# Fitting a minibinder to the helices of FliS

A nonpolar surface bordered by charges asks two things of a binder: side chains shaped to cover the greasy middle, and polar partners for the rim. The flagellar secretion chaperone FliS from Bacillota presents such a site, with leucines, isoleucine and tryptophan lying among several glutamates.

Target sequence: MPENPYQKYKKTRFETANREKLILMLYEGAIKSLNHAKKGMEEDNIELINESLKKSQDIINELMVSLNPEAGEIATNLYSLYDYMQRRLIEANLKKEIEPVKEVKKMVEELHETWKEAMLQVHKTKYAGQKKQGGFSLEG

Starting minibinder, 66 residues: QKLSEDEKIFKRAKGIYRLFSLFEENGIEISSEELKKLYEMAKNAKTPEEAKKAVDKFAKYYEKLI

Computed backbone of the complex, before any changes:
Amino acid sequence: MPENPYQKYKKTRFETANREKLILMLYEGAIKSLNHAKKGMEEDNIELINESLKKSQDIINELMVSLNPEAGEIATNLYSLYDYMQRRLIEANLKKEIEPVKEVKKMVEELHETWKEAMLQVHKTKYAGQKKQGGFSLEG
Amino acid sequence: QKLSEDEKIFKRAKGIYRLFSLFEENGIEISSEELKKLYEMAKNAKTPEEAKKAVDKFAKYYEKLI
């Protein structure tokens, strides 16, 4: 049963909001797993290193496949940046070196902040025009 | 009030600048004139109005990226 255009529109808006949340959760998960990889490197815990770096790479891969090519060059640039991160984490695991892990973690943290601020700005612009109608009058 | 509206817009412009600087620092070329202009706008924003221009321009890309 095909969706009517109104239902498709509502589903797309809901999926966009969920996608924003998913992207932020992926960044948070990547930071957490990179911290675990750092700990593994500091403790010479090979099992923790392998598990944590694989998790980090899986998360970065999800970010890569989620990119929308319709955004143009910036999507291509982000893909290349994520691909660089993957190569650094592979090197970190092969050589058991902590510095590429720290490098990628810093990059992920900076991207995380950039996305959070972009989401806030977009929502502020939309809410500023519509805030009166949807204002919080919630009682508790 | 923790951050003024002006301070918030500068923080957002700085985040955009950092994204593009990550591209450059890692050898990822920014080739389109439109993105180069955005990068310069974010890098050089000295007033809240300049910062807002950069942030608003970036928001169009963000909306397509999500």
């Amino acid at each position: 049963m095909p969706e009517n255009p109104y239902q498709k529109y509502k589903k797309t808006r809901f999926e966009t909001a969920n996608r924003e949340k998913l992207i932020l959760m992926l960044y948070e998960g990547a930071i957490k797993s990179l911290n675990h990889a750092k700990k593994g490197m500091e403790e010479d815990n090979i099992e923790l290193i392998n598990e944590s770096l694989k998790k980090s790479q899986d998360i970065i891969n999800e970010l890569m496949v989620s990119l929308n090519p319709e955004a143009g060059e910036i999507a291509t640039n982000l893909y290349s940046l994520y691909d660089y991160m993957q190569r650094r984490l592979i090197e970190a695991n092969l050589k058991k070196e902590i510095e590429p892990v720290k490098e990628v973690k810093k990059m992920v943290e900076e991207l995380h902040e950039t996305w959070k601020e972009a989401m806030l700005q977009v929502h502020k612009t939309k809410y500023a025009g519509q805030k009166k109608q949807g204002g919080f009058s919630l009682e508790g | 009030q923790k951050l003024s509206e002006d301070e918030k817009i500068f923080k957002r412009a700085k985040g955009i600048y950092r994204l593009f600087s990550l591209f450059e620092e890692n050898g990822i070329e920014i080739s389109s004139e439109e993105l180069k202009k955005l990068y310069e706008m974010a890098k050089n924003a000295k007033t809240p109005e300049e910062a807002k221009k950069a942030v608003d321009k970036f928001a169009k890309y963000y909306e397509k990226l999500i």

All structures and outcomes here are computed rather than measured, with each change in binding reflecting how a structure prediction model rates that variant's interface.

At the start, the binder's helix 1 runs from the target's Lys124 and Glu117 to its Leu81 and Tyr84. The following loop and helix 2 meet the target around Glu73 and Ile74, while helix 3 covers the region of target Trp115. Every swap is in the binder, and each variant is built on and compared with the reference, the best design so far.

## Variant 1

With p.Tyr62Trp and p.Leu65Gln, predicted binding deteriorates versus the reference. Both lie in helix 3. Binder Tyr62 hydrogen-bonds to target Glu20 and lies against Trp115, Ala118, Met119 and Val122, whereas tryptophan meets only Ile74 and Trp115. Binder Leu65 nestles among target Ala71, Ile74, Ala75, Leu78 and Trp115, of which glutamine keeps just Ala71. Backbone hydrogen bonds from binder Gly15 and Lys64 also disappear. A polar amide plausibly suits this greasy patch poorly, but the pair cannot separate the causes. Neither swap is kept.

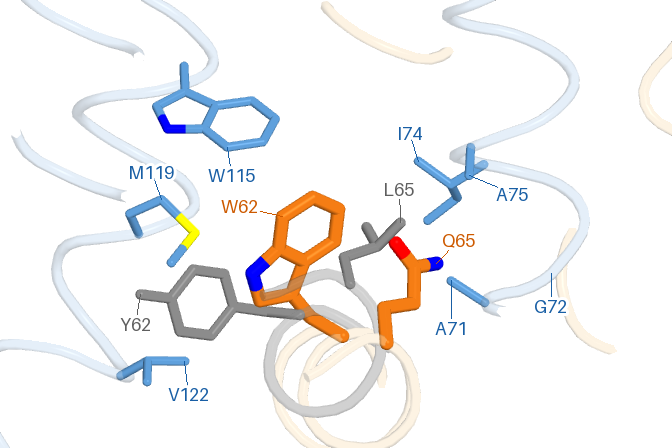
The swaps p.Leu65Gln and p.Tyr62Trp, with old side chains in gray laid onto the new pose, new ones in orange, and target residues including Ala71, Ile74 and Trp115 in blue. Dashes in these pictures mark polar contacts in a single prediction; the text goes by what most predictions agree on, which may be fewer bonds.

## Variant 2

Predicted affinity goes down with p.Lys11Tyr. In helix 1, binder Lys11 rests against target Glu117 and forms a salt bridge with it, while tyrosine finds no steady partner. Contacts from binder Leu22 to target Leu81 and from binder Phe58 to target Thr114 also lapse. This acidic edge seems to favor a positive charge, and lysine stays.

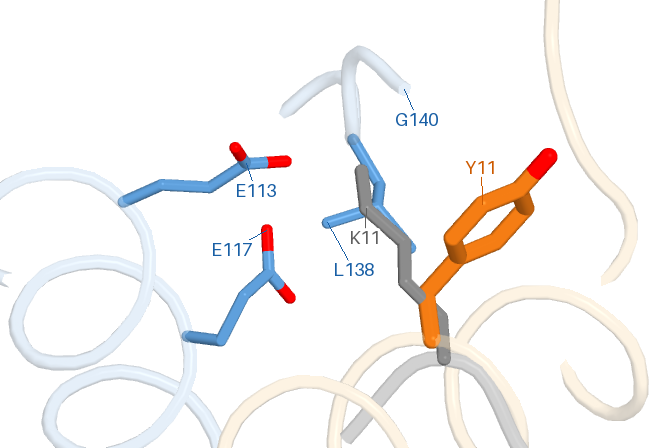
The swap p.Lys11Tyr near target Glu113 and Glu117.

## Variant 3

Together, p.Glu5Ser and p.Phe23Tyr are a probable large impairment to modelled binding. In helix 1 of the reference, Glu5 pairs with target Lys124, and Phe23 covers target Asn77, Leu78 and Leu81. The variant cannot be placed reliably, so the cost could come from the missing charge, the added hydroxyl or both. The pair is discarded.

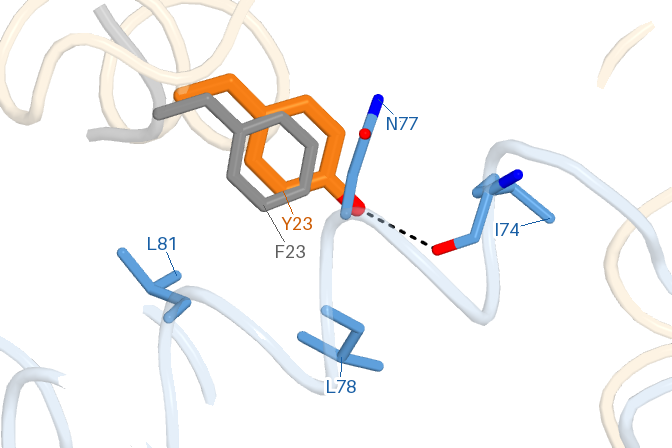
The swap p.Phe23Tyr with target Ile74, Asn77, Leu78 and Leu81.

## Variant 4

Judged against the reference, p.Phe20Trp confers diminished predicted binding. Binder Phe20, in helix 1, only grazes target Ile74, and the tryptophan version has no dependable placement. The larger ring might disturb the binder's own packing, but the contacts do not explain the loss. Phenylalanine remains.

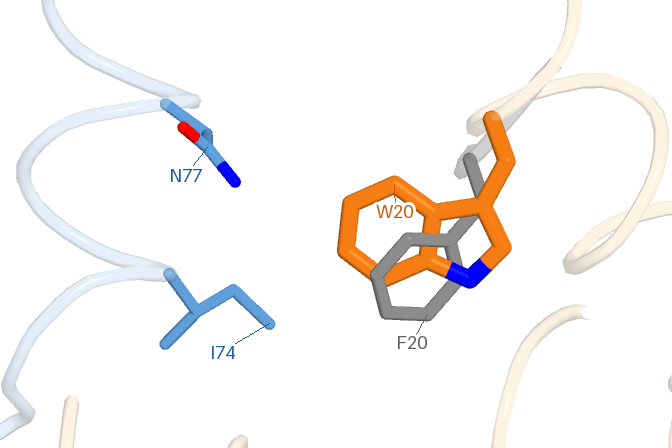
The swap p.Phe20Trp beside target Ile74 and Asn77.

## Variant 5

What p.Asn26Glu and p.Ile28Pro produce is much weaker predicted binding. Binder Asn26, late in helix 1, touches target Leu81 and Tyr84, and binder Ile28, in the loop, covers target Asn77, Ser80 and Leu81. The new arrangement is uncertain. A charge beside nonpolar residues could be costly, as could proline's restriction of the backbone. Both swaps are dropped.

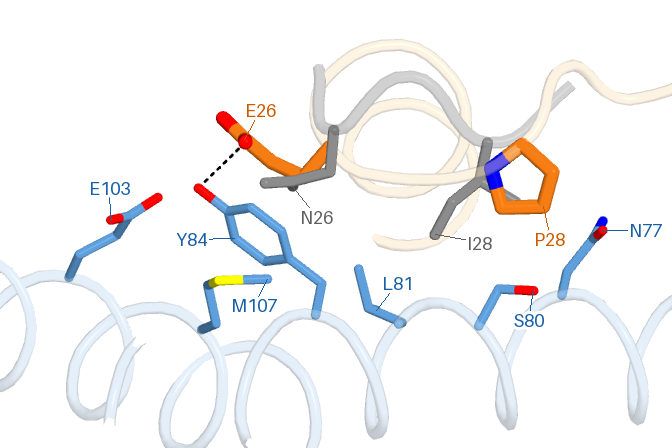
The swaps p.Asn26Glu and p.Ile28Pro near target Asn77, Ser80, Leu81 and Tyr84.

## Variant 6

With p.Leu65Tyr, the binder's predicted hold on the target loosens. Leucine fits the patch around target Ile74, Leu78 and Trp115, whereas with tyrosine the model settles on no trustworthy pose. A flat ring with a polar tip presumably matches this surface less well than a branched aliphatic chain. Leucine stays.

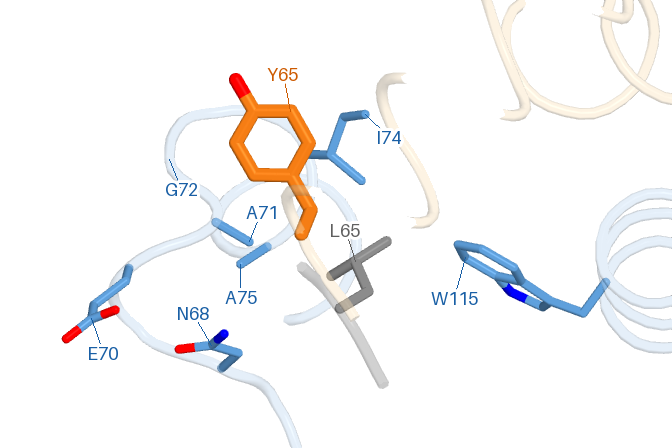
The swap p.Leu65Tyr with target Ala71, Ile74, Ala75 and Trp115.

## Variant 7

For p.Leu19Glu, computed binding deteriorates versus the reference. Binder Leu19, in helix 1, lightly brushes target Ile74, Leu78 and Leu111, all nonpolar. No reliable pose emerges with glutamate, but a carboxylate here would probably lose water without gaining a partner. Even a lightly engaged position can be sensitive to charge, and the swap is rejected.

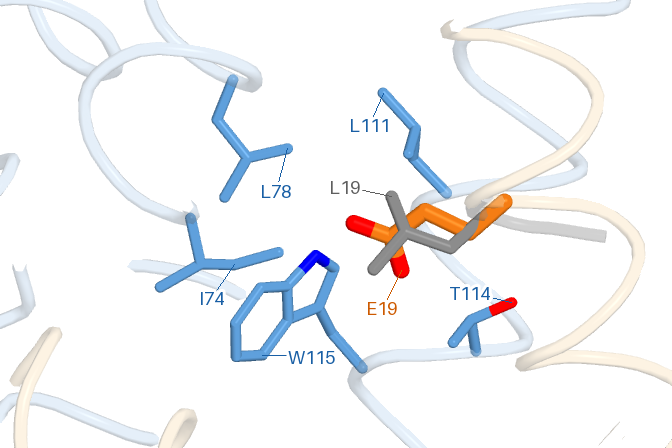
The swap p.Leu19Glu among target Ile74, Leu78, Leu111, Thr114 and Trp115.

## Variant 8

Predicted affinity falls sharply with p.Phe23Tyr and p.Lys64Val. Binder Lys64, in helix 3, touches target Ala71 and hydrogen-bonds through its backbone to target Asn68. The new contacts cannot be read with confidence. Tyrosine at binder position 23 has now appeared in two large losses, which casts suspicion on it without isolating it. Neither swap advances.

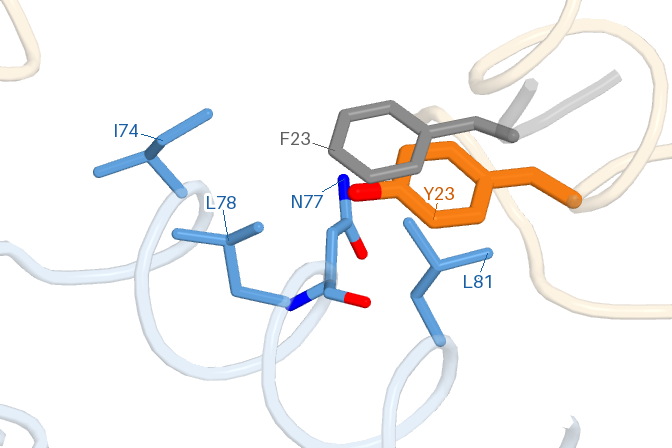
The swap p.Phe23Tyr near target Ile74, Asn77, Leu78 and Leu81.

## Variant 9

On its own, p.Tyr62Trp is a probable wash for predicted binding. Tryptophan still lies against target Glu20, Trp115 and Met119, but gives up the hydrogen bond to Glu20 and contact with Ala118 and Val122. Possibly compensating, binder Glu63 gains a salt bridge to target Lys126, and binder Leu65 a backbone hydrogen bond to target Asn68. The loss in variant 1 therefore points toward the glutamine or the combination. Tyrosine is retained.

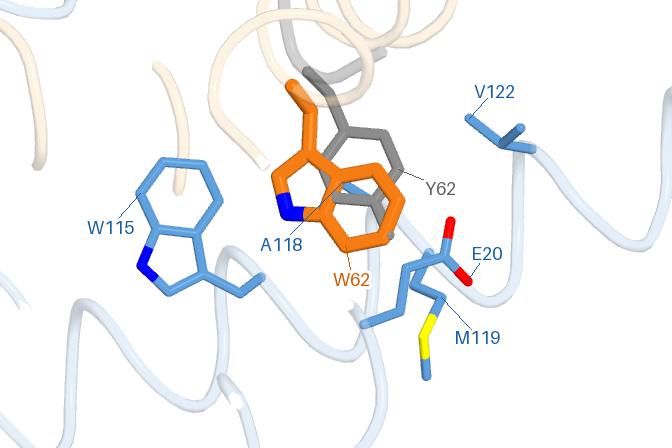
The swap p.Tyr62Trp with target Glu20, Trp115, Ala118, Met119 and Val122.

## Variant 10

Judged against the reference, p.Leu22Met confers greatly improved predicted binding. Binder Leu22, in helix 1, reaches only target Leu81. Methionine keeps that contact and adds target Met107 and Leu111. Its longer, unbranched, flexible chain apparently spans nonpolar residues on neighboring target helices, covering more surface without burying a charge. This variant becomes the reference.

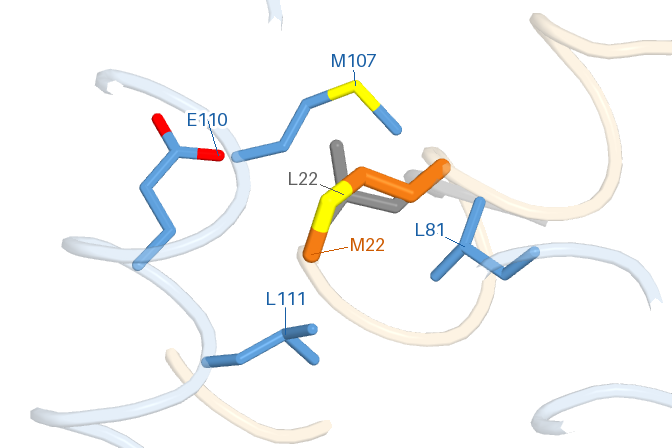
The swap p.Leu22Met with target Leu81, Met107, Glu110 and Leu111.

## Variant 11

The result of p.Leu35Met and p.Leu65Tyr is far weaker predicted binding. In helix 2, methionine meets target Glu73 and Ile74 just as leucine does. Binder Tyr65 keeps target Ala71, Leu78 and Trp115 but trades Ile74 and Ala75 for Ile23 and Leu67. Variant 6 makes tyrosine the likelier cause, though methionine may contribute. Reaching new neighbors need not mean a better fit, and both swaps are dropped.

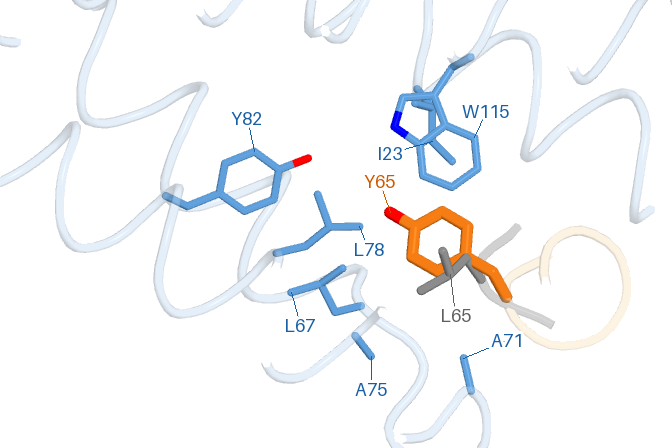
The swap p.Leu65Tyr among target Ile23, Leu67, Ala71, Leu78 and Trp115.

## Variant 12

With p.Met22Ile and p.Ile66Leu, the modelled hold loosens. Binder Ile22 touches target Glu110 and Leu111 but no longer Leu81 or Met107. The binder's terminal Leu66 preserves the backbone hydrogen bond to target Arg19 and the contact with Glu20. Elsewhere, salt bridges to target Lys124 and Glu113 vanish, and binder Glu25 approaches the like-charged target Glu110. Isoleucine's shorter reach is a plausible cause, though not isolated. The reference stands.

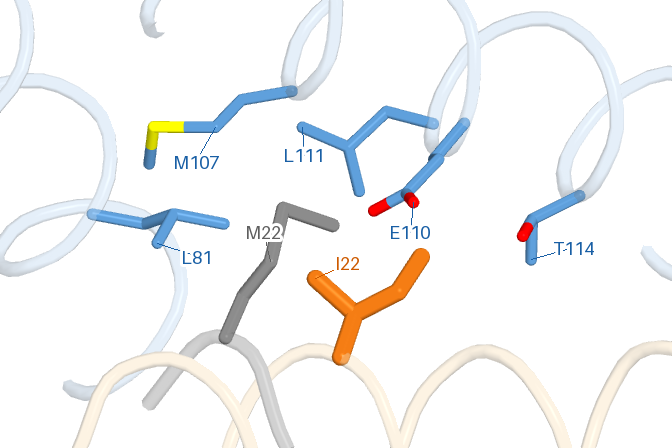
The swap p.Met22Ile with target Leu81, Met107, Glu110 and Leu111.

## Variant 13

With p.Lys11Ile and p.Arg12Tyr, predicted binding declines versus the reference. There, binder Lys11 forms salt bridges with target Glu113 and Glu117, while its helix 1 neighbor Arg12 pairs with target Glu117 and hydrogen-bonds to Gln121. Both replacements still touch target Glu117, but those polar bonds are gone, and binder Phe58 and Glu63 lose some packing. As in variant 2, neutral side chains seem a poor substitute for charge pairing. Neither is kept.

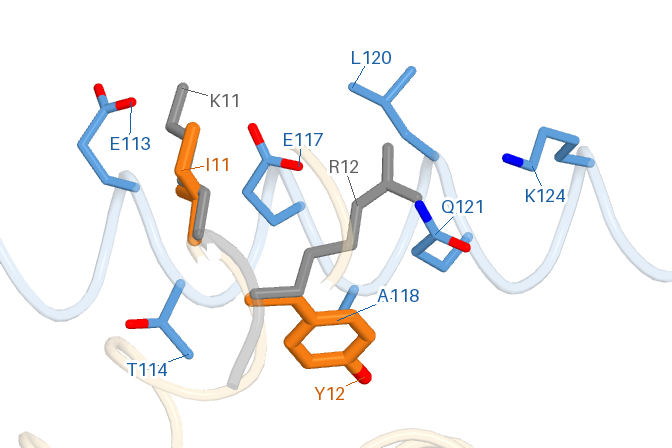
The swaps p.Arg12Tyr and p.Lys11Ile near target Glu113, Glu117, Ala118 and Gln121.

## Variant 14

Predicted affinity stays about flat with p.Glu29Leu. Either side chain at this loop position only skims target Glu73 and Asn77, which probably explains why so large a chemical change matters so little. The reference keeps glutamate.

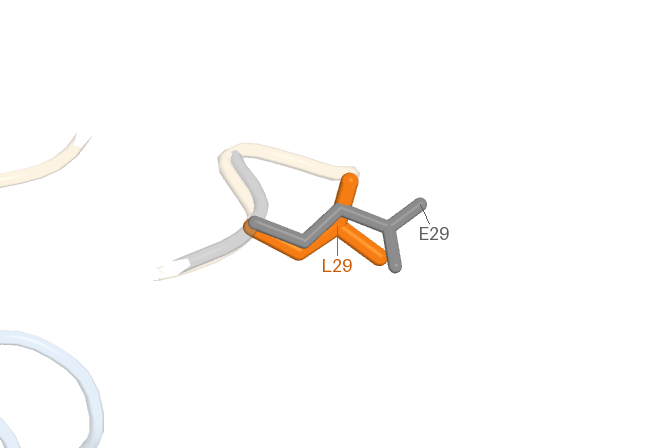
The swap p.Glu29Leu, with no target residue close enough to be drawn.

## Variant 15

Together, p.Ser32Lys and p.Glu63Ala are a probable wash in the model. At binder loop position 32, lysine replaces serine's side-chain hydrogen bond to target Glu73 with packing, and the backbone hydrogen bond persists. No salt bridge appears, despite the opposite charges. In helix 3, alanine gives up glutamate's contact with target Val122. Both positions seem tolerant, unless their effects cancel. Neither swap is adopted.

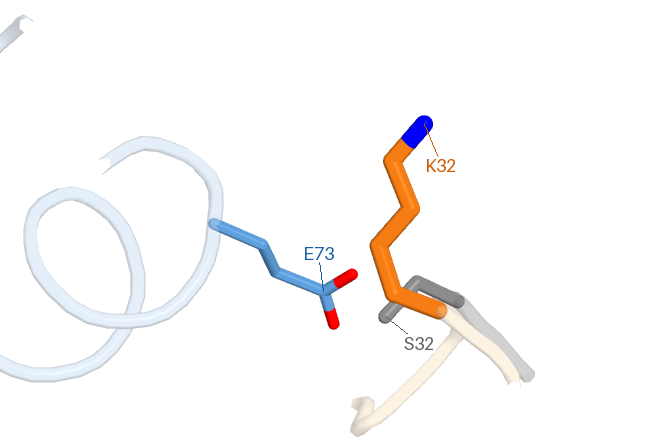
The swap p.Ser32Lys beside target Glu73.

## Variant 16

Judged against the reference, p.Phe23Tyr alone confers greatly diminished predicted binding. The ring still covers target Asn77, Leu78 and Leu81, but packing is lost between binder Arg12 and target Gln121, and between binder Leu65 and target Leu78. The only addition is a hydroxyl, which gains no hydrogen bond to the target and may be costly to bury or may shift the binder. That reading also fits variants 3 and 8. Phenylalanine stays.

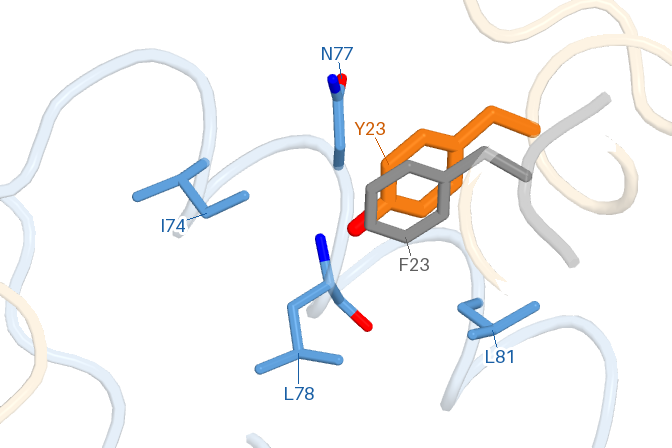
The swap p.Phe23Tyr beside target Ile74, Asn77, Leu78 and Leu81.

## Variant 17

What p.Ser31Thr and p.Val55Ala produce is tighter predicted binding. In the loop, threonine preserves serine's backbone and side-chain hydrogen bonds to target Glu73. In helix 3, alanine touches target Gln121 as valine does, and binder Glu63 gains a salt bridge to target Lys126. Threonine might steady the loop, or alanine might let the helix settle, but neither can be credited alone. Both enter the reference.

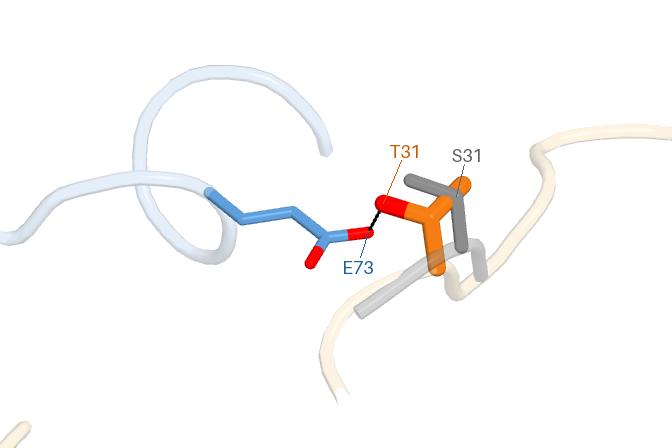
The swap p.Ser31Thr beside target Glu73.

## Variant 18

With p.Glu5Lys and p.Leu65Val, the binder's predicted hold slackens. Reversing the charge at binder position 5 removes the salt bridge to target Lys124. The shorter valine retains target Trp115 but loses Ala71, Ile74, Ala75 and Leu78. Either loss could matter, and a new contact between binder Ile66 and target Ile23 apparently does not compensate. Both swaps are set aside.

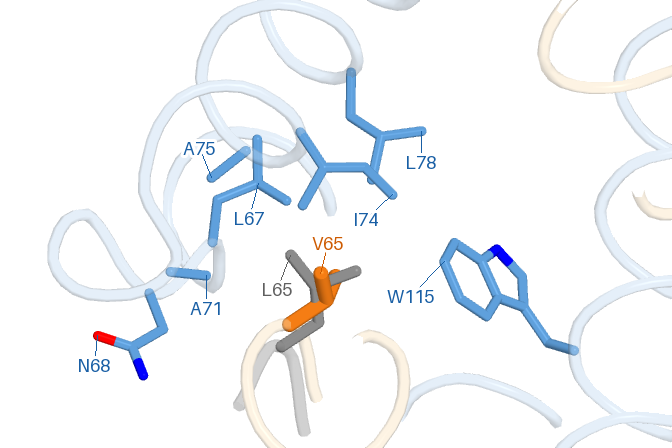
The swap p.Leu65Val among target Ala71, Ile74, Ala75, Leu78 and Trp115.

## Variant 19

With p.Ile9Tyr and p.Ser32Asn, predicted binding improves over the reference. In helix 1, isoleucine only grazes target Gln121, and tyrosine just brushes Gln121 and Lys124. In the loop, asparagine keeps the backbone hydrogen bond to target Glu73 and exchanges the side-chain one for packing. Binder Arg12 is no longer close to target Lys124, which may ease repulsion, but the contacts offer little further explanation and single out neither swap. Both are carried forward.

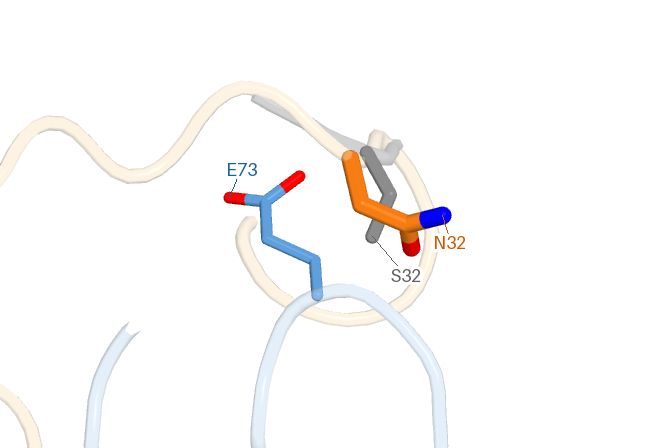
The swap p.Ser32Asn beside target Glu73.

## What FliS asks of a binder

The best design is variant 19, which carries p.Ile9Tyr, p.Leu22Met, p.Ser31Thr, p.Ser32Asn and p.Val55Ala. Its predicted binding is far better than the starting design's, and its interface is modelled with confidence.

Final sequence: QKLSEDEKYFKRAKGIYRLFSMFEENGIEITNEELKKLYEMAKNAKTPEEAKKAADKFAKYYEKLI

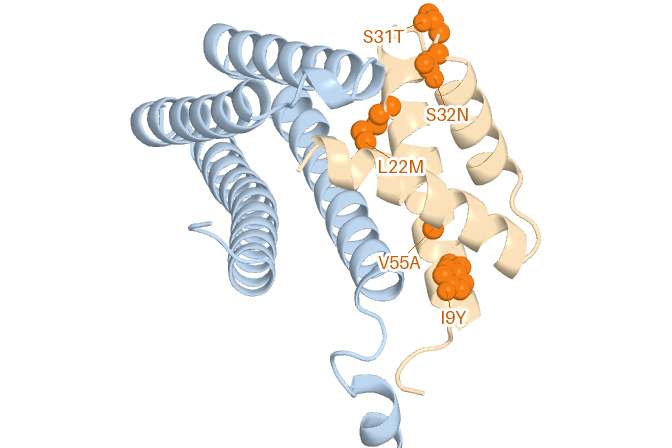
The whole final complex, with the target in pale blue, the binder in pale orange and the side chains that differ from the start as orange spheres.

The predictions favor a closely fitted nonpolar center. Binder Met22, the only swap shown to help on its own, spans target Leu81, Met107 and Leu111. Binder Phe23 offers a plain aromatic ring to target Asn77, Leu78 and Leu81, and binder Leu65 fills the patch between target Ala71 and Trp115. The binder's Leu19, Phe58 and Tyr62 extend this cover, with tryptophan tolerated at position 62.

Around the rim, they favor positive side chains at binder positions 11 and 12, facing target Glu113 and Glu117, and the better designs keep backbone hydrogen bonds from binder positions 31 and 32 to target Glu73. The binder's Thr31 with Ala55, and Tyr9 with Asn32, are supported only as pairs.

The predictions argue against a hydroxyl on the ring at binder position 23, a carboxylate at 19, tryptophan at 20 and tyrosine at 11 or 65. Paired swaps also caution against isoleucine at 22, glutamine or valine at 65, and glutamate at 26 with proline at 28. Overall, the favored binder matches the shape of the greasy center with nonpolar side chains and keeps its charges at the edge, opposite complementary ones.